Biochemist: The target is a bacterial UPF0175 family protein. Its site mixes aliphatic and aromatic side chains with charged ones, so a binder must cover greasy surface while accommodating nearby charges.

The target sequence is: MNIDIQLQLPESIFSTLHKGKDEIATLLKLCTAVKLYELQQLSQERAAELADMTRTEFLLALRDFKISPYQYSFDDAKQEVKAIIGR

The starting 66-residue minibinder is: SSEERAAIIAKILFRRFYPQGEEILARIEEDPSLSEELREELIEYYAEIGEEEVEEFVERILAESQ

Predicted starting complex, target first:
């Protein structure tokens, strides 16, 4: 089930980007999904759903944004290495 | 030695990345909407990204152990 929201955006954004309302809405959802995925706040499936994409389409978007599809914390990696080899 | 320590760290980190890599590649392999060419390109690209990230983490861990 989808929930509607209302947004007010500066008119200048539409002219600057040369995009209409539907194109801006699509852009907002894509950028939000990609960024929240990068921040590890959304799973790949939920981010793809937000962007209105298949999982594969979302992986292609991540490539275009040069964002890693791997969600693996450096801090966790460091702690695991220390636990295993003691340093 | 530094080389031996790097190899051990890489082995540990590969085990963490491998399950995620397998899932990503499986989703690409299972998608019937992809041409064979695009499928192969994406598999190679994301496998390379996984390798590069392991290498980056190894270097950062070694640098912090000084």
């Amino acid at each position: 089930m989808n929930i509607d929201i209302q947004l007010q955006l500066p008119e200048s954004i539409f002219s600057t980007l040369h995009k209409g309302k539907d194109e801006i809405a699509t852009l907002l959802k894509l950028c939000t999904a990609v960024k929240l995925y990068e921040l590890q706040q959304l799973s790949q499936e939920r981010a793809a759903e937000l962007a209105d994409m298949t999982r594969t389409e979302f992986l292609l978007a991540l490539r275009d944004f040069k964002i890693s599809p791997y969600q693996y914390s450096f801090d966790d990696a460091k702690q695991e290495v220390k636990a295993i080899i003691g340093r | 030695s530094s080389e031996e320590r790097a190899a051990i760290i890489a082995k540990i980190l590969f085990r963490r990345f491998y399950p995620q890599g397998e899932e990503i590649l499986a989703r690409i392999e299972e998608d019937p909407s992809l041409s064979e060419e695009l499928r192969e390109e994406l598999i190679e690209y994301y496998a390379e990204i996984g390798e590069e990230e392991v290498e980056e983490f190894v270097e950062r861990i070694l640098a912090e152990s000084q």

How do they meet?

Structural biologist: Two binder helices lie across the target's Leu59, Tyr70, Phe74 and Val81, with salt bridges to its Arg63, Lys78 and Glu80. All structures and binding effects here are computed, not measured. Each step mutates the template, meaning the best binder so far, and is compared with it.

Biochemist: What does Phe57→Leu do?

Structural biologist: It is expected to reduce affinity. In the binder's second helix, Phe57 rests against the target's Tyr72, Ser73, Phe74 and Ala77. Leucine may be too small for that space, though the variant cannot be placed reliably.

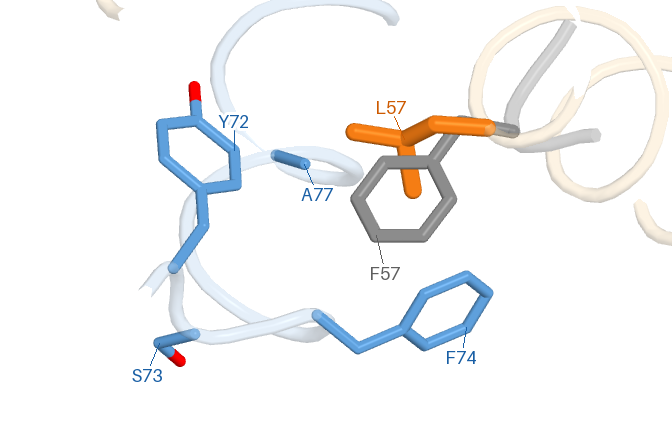
Phe57→Leu near Tyr72, Phe74 and Ala77, with the old side chain gray, the new one orange and target residues blue. Throughout, dashed lines are the polar contacts of just the one model drawn; the description keeps to bonds found in a majority of the models.

Biochemist: And Arg16→Lys/Tyr45→Lys?

Structural biologist: Affinity is expected to fall. Arg16, in the first helix, bonds to the target's Tyr72 and Glu80, while Tyr45 lies against its Arg63. The new pose is uncertain, but lysine offers fewer hydrogen bonds than arginine and, at 45, could repel Arg63.

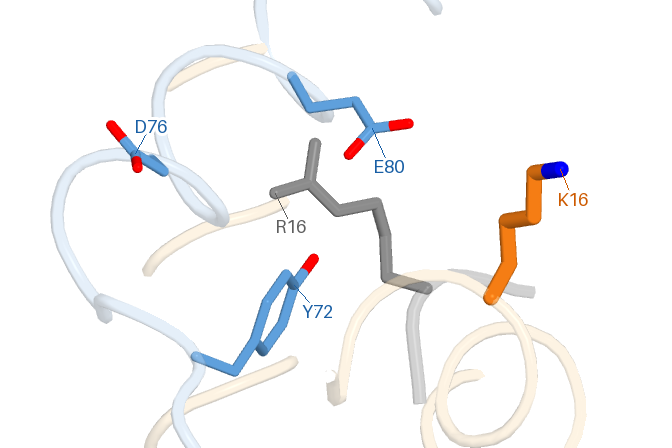
Arg16→Lys, overlaid on the template's pose, near target Tyr72, Asp76 and Glu80.

Biochemist: What about Leu42→Val/Arg60→Trp?

Structural biologist: This pair is expected to reduce affinity. Binder Leu42 covers target Leu60, and binder Arg60 leans on target Phe74. Valine may fall short or tryptophan may crowd, but no dependable pose emerges.

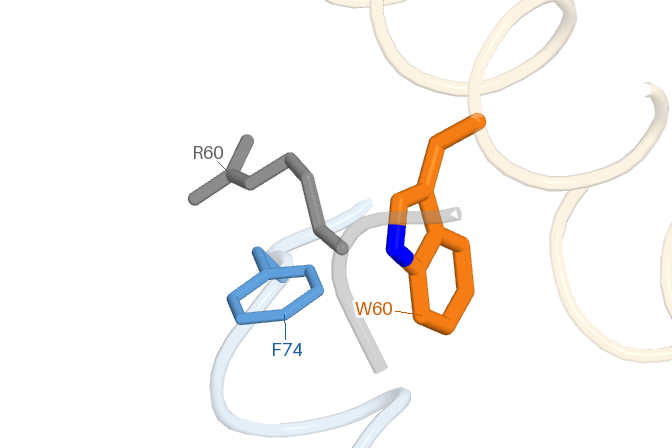
Arg60→Trp, overlaid on the template's pose, beside target Phe74.

Biochemist: How does Leu34→Glu/Tyr46→Met fare?

Structural biologist: Weaker binding is predicted, with no clear placement. Leu34, in the binder's loop, touches target Thr56. Tyr46 sits against the target's Leu59 and Pro69 and hydrogen-bonds to the Leu59 backbone, which methionine's side chain cannot do.

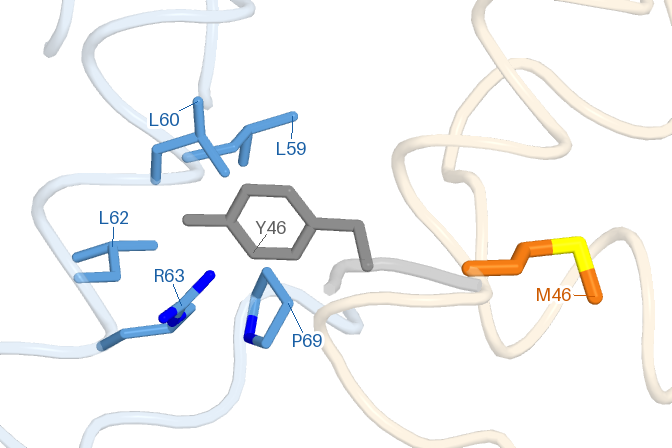
Tyr46→Met among target Leu59, Arg63 and Pro69.

Biochemist: And Phe17→Ile/Glu41→Trp/Tyr46→Val?

Structural biologist: Together they are expected to reduce affinity. They remove Phe17's ring from the target's Tyr70 and Tyr72, the charge that pairs with its Arg63, and Tyr46's hydrogen-bonding side chain. The pose is unresolved, and this step cannot apportion blame.

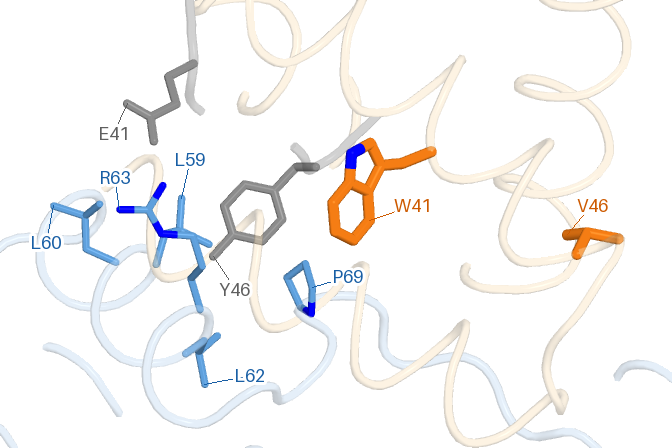
Tyr46→Val/Glu41→Trp, overlaid on the template's pose, near target Leu59, Arg63 and Pro69.

Biochemist: What about Phe17→Ile alone?

Structural biologist: It is expected to enhance affinity greatly, and becomes the template. Isoleucine stays on target Tyr70 but leaves Tyr72. Along the same helix, Ile9 gains target Ile85 and Arg16 bonds to the target's Asp76 backbone, although some other packing goes. The smaller side chain may let the helix settle differently. The previous loss therefore probably involves the other two mutations.

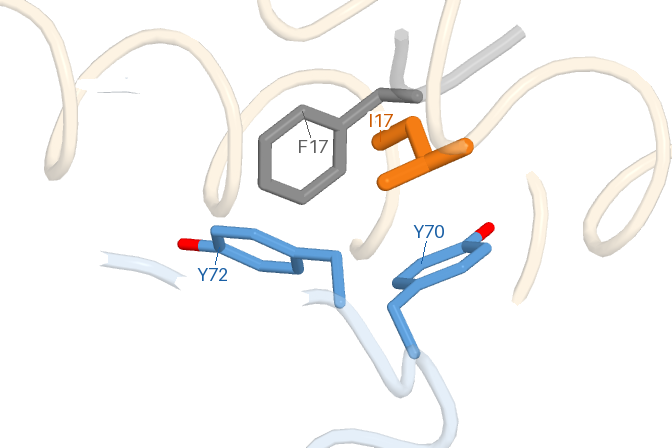
Phe17→Ile beside target Tyr70 and Tyr72.

Biochemist: What follows from Arg15→Phe/Leu34→Phe?

Structural biologist: A large drop in affinity is expected. In this template Arg15 forms a salt bridge with target Glu80, which phenylalanine cannot keep, and a ring at 34 may fit poorly against target Thr56. Without a trustworthy pose, both explanations are tentative.

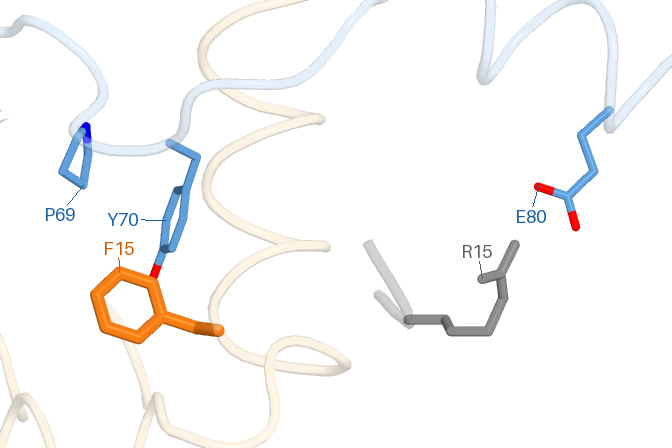
Arg15→Phe, overlaid on the template's pose, with target Pro69, Tyr70 and Glu80.

Biochemist: And Phe57→Tyr?

Structural biologist: That is expected to reduce affinity sharply. Phe57 now contacts the target's Phe74, Ala77 and Val81. Tyrosine keeps Phe74 but trades the other two for Tyr72, and binder Ile9 loses target Ile85. The hydroxyl probably suits this nonpolar patch poorly, displacing the ring.

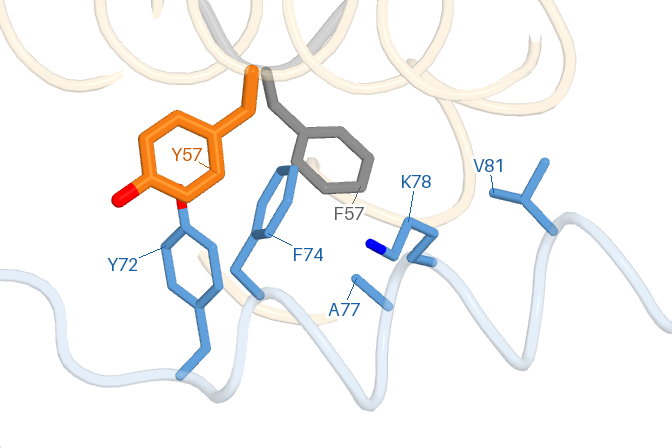
Phe57→Tyr among target Tyr72, Phe74, Ala77 and Val81.

Biochemist: How about Glu23→Gln/Leu34→Ile/Tyr45→Ala?

Structural biologist: Predicted affinity falls steeply. The mutations neutralize the partner of target Arg55, reshape the side chain on its Thr56 and strip the ring from its Arg63. Any could matter, and the variant has no reliable placement.

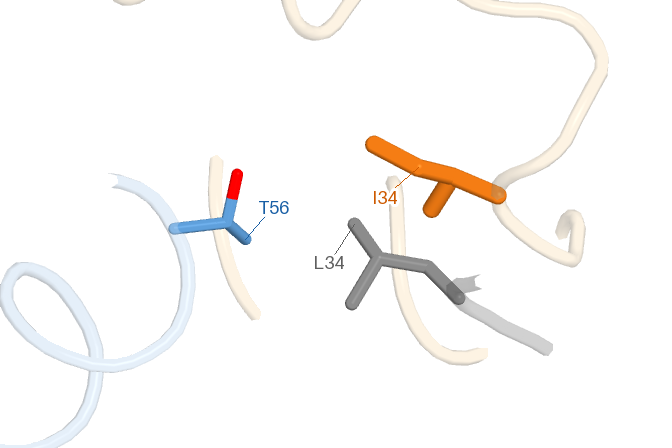
Leu34→Ile, overlaid on the template's pose, beside target Thr56.

Biochemist: What does Glu23→Asp do?

Structural biologist: It is expected to reduce affinity greatly. Aspartate keeps the charge but is one methylene shorter, so it may struggle to reach target Arg55 from this template. The pose is too uncertain to confirm that.

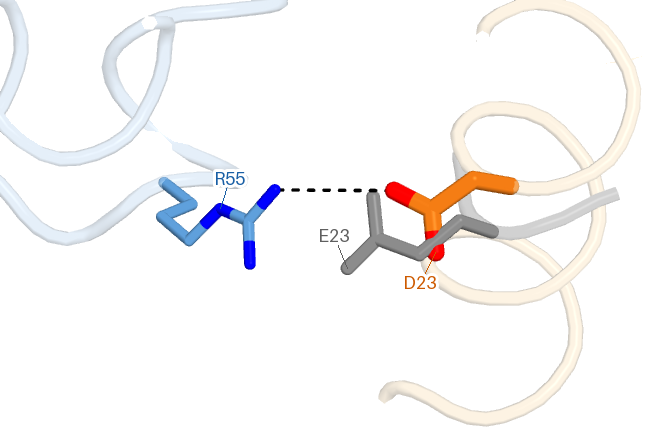
Glu23→Asp near target Arg55.

Biochemist: And Gly21→Met/Arg27→Val/Gly50→Met?

Structural biologist: These are expected to enhance affinity, and all three enter the template. The glycines, one on each helix, only graze target Tyr70. Both methionines press against it, as does binder Ile24. Val27 keeps contact with target Arg55 without putting a positive charge beside it. Better burial and less repulsion are both plausible, but neither is isolated.

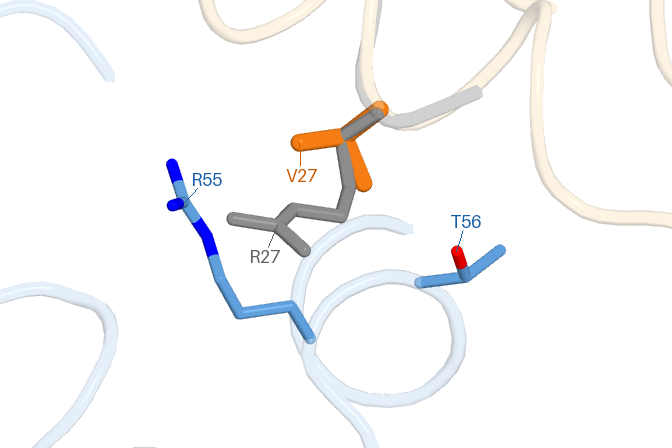
Arg27→Val near target Arg55 and Thr56.

Biochemist: What about Glu23→Asp/Ile49→Tyr?

Structural biologist: Affinity is expected to rise, and both are carried forward. Tyr49 retains isoleucine's contacts with the target's Ser68 and Tyr70, adding Pro69 and a hydrogen bond to the Ser68 backbone. Asp23 does reach target Arg55 here. Tyrosine seems the likelier contributor, given aspartate's earlier result, but the template has changed too.

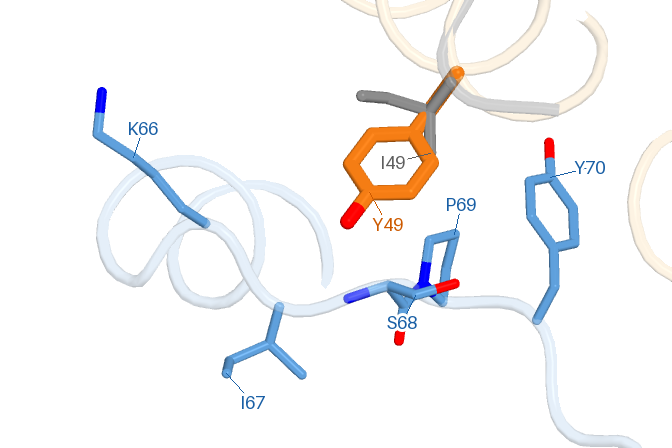
Ile49→Tyr beside target Ser68, Pro69 and Tyr70.

Biochemist: How does Ile17→Val/Leu38→Met/Phe57→Met fare?

Structural biologist: Much weaker binding is expected. Val17 touches the target's Tyr70 and Tyr72, as Ile17 does in this template. However, Met38 only brushes target Leu60, and Met57 holds target Phe74 while losing Ala77 and Val81. That lost hydrophobic packing may explain the drop.

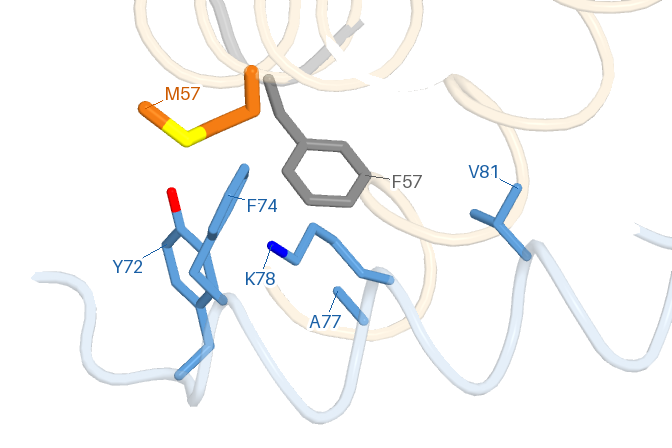
Phe57→Met near target Phe74, Ala77 and Val81.

Biochemist: And Arg5→Asn?

Structural biologist: Predicted affinity is essentially unchanged, so the template stays. Either side chain touches target Ile85 from the start of the first helix, suggesting that this position needs no charge.

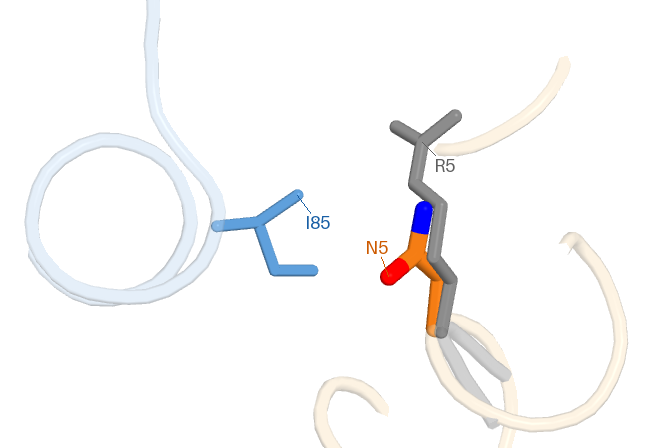
Arg5→Asn beside target Ile85.

Biochemist: What about Arg15→Tyr/Arg60→Gln?

Structural biologist: They are expected to leave affinity about level, and are not kept. Tyr15 gives up the salt bridge to target Glu80, while Gln60 still lies against target Phe74. That bridge looks dispensable here, perhaps because binder Arg16 also pairs with Glu80.

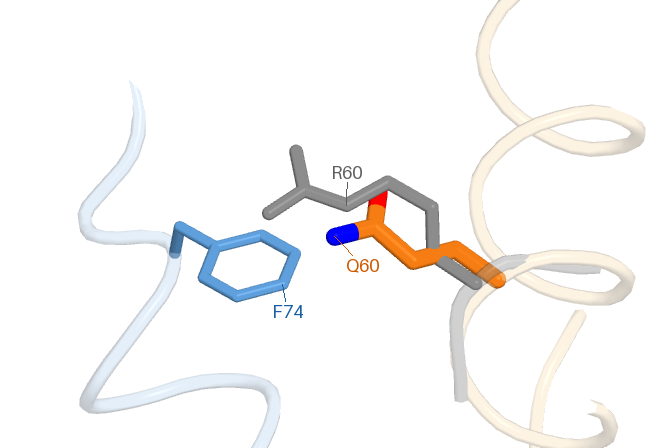
Arg60→Gln beside target Phe74.

Biochemist: What comes of Ile12→Phe/Asp23→Glu?

Structural biologist: This step is expected to reduce affinity markedly. Ile12 nestles against the target's Glu80, Val81 and Ile84, whereas phenylalanine moves to its Tyr72 and Ala77. Binder Ile9 also loses target Val81 and Ile85. Since Glu23 keeps the bridge to target Arg55, the likelier cause is the bulky ring shifting the first helix.

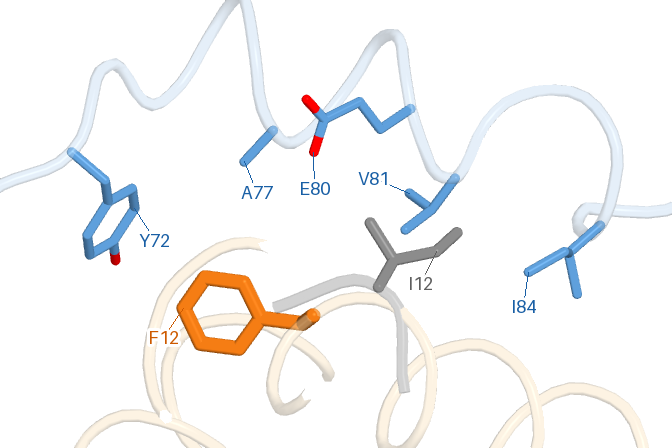
Ile12→Phe among target Tyr72, Ala77, Val81 and Ile84.

Biochemist: And Ile8→Trp/Tyr45→Glu/Tyr49→Asn?

Structural biologist: Lower affinity is predicted. Trp8 keeps the contact with target Ile85, and Glu45 adds a salt bridge to target Arg63. But Asn49 loses the hold on the target's Ser68 and Pro69 and scarcely reaches Tyr70. The new charge pair apparently cannot offset the losses.

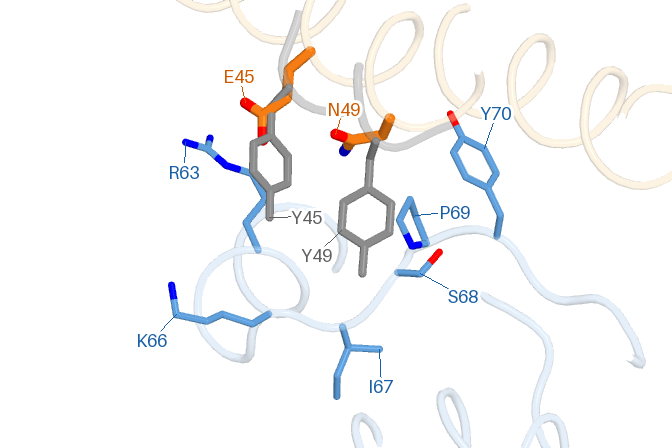
Tyr49→Asn/Tyr45→Glu near target Arg63, Ser68, Pro69 and Tyr70.

Biochemist: How about Phe57→Trp/Arg60→Lys/Glu64→Gln?

Structural biologist: They are expected to reduce affinity substantially. Trp57 hydrogen-bonds to target Tyr72 but abandons Ala77 and Val81. Lys60 stays on target Phe74, and Gln64 replaces the salt bridge to target Lys78 with a hydrogen bond. The lost packing echoes other mutations at 57, though it is not isolated here.

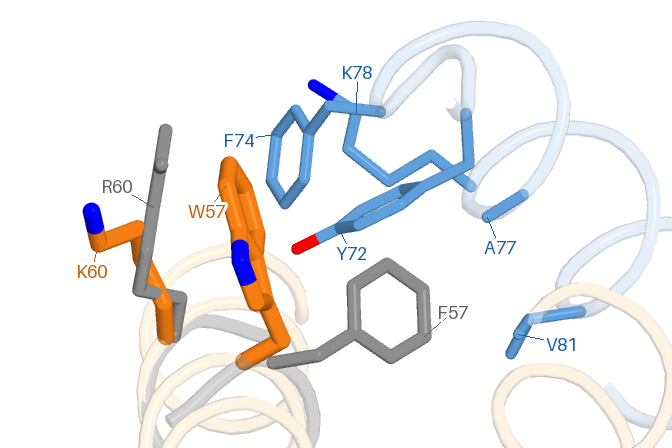
Phe57→Trp/Arg60→Lys near target Tyr72, Phe74, Ala77 and Val81.

Biochemist: Which design comes out best overall?

Structural biologist: The template carrying Phe17→Ile/Gly21→Met/Glu23→Asp/Arg27→Val/Ile49→Tyr/Gly50→Met, which is expected to bind far more tightly than the starting design.

Its sequence is: SSEERAAIIAKILFRRIYPQMEDILAVIEEDPSLSEELREELIEYYAEYMEEEVEEFVERILAESQ

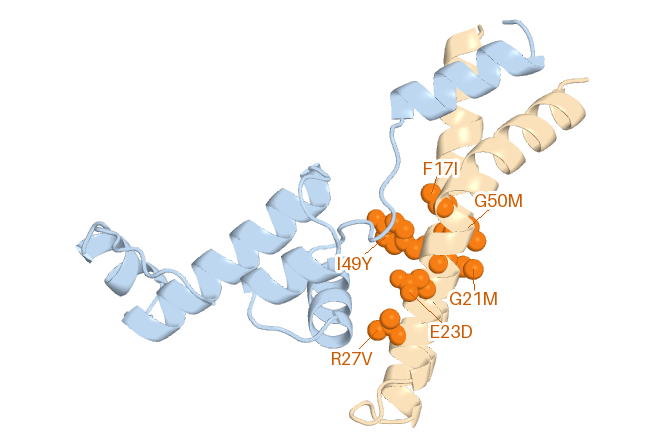
The final complex, with the target pale blue, the binder pale orange and the mutated side chains as orange spheres.

Biochemist: So what does this target want from a binder?

Structural biologist: The predictions favor enclosing the target's Tyr70 with nonpolar side chains: isoleucine rather than phenylalanine at binder position 17, alongside Met21, Ile24 and Met50. They also favor tyrosines at 46 and 49, which combine packing with hydrogen bonds to the target's backbone.

Around the target's Phe74, Ala77 and Val81, they favor phenylalanine at 57, since every variant replacing it is expected to bind less well. Nearby, isoleucine at 12 appears to fit better than a ring.

Among charges, the favored design sets Arg16 against target Glu80 and Glu64 against target Lys78, and meets target Arg55 with an acid at 23 and a neutral residue at 27. Binder positions 5, 15 and 60 tolerate some substitutions. The predictions argue against giving up close hydrophobic packing for an extra hydrogen bond or salt bridge.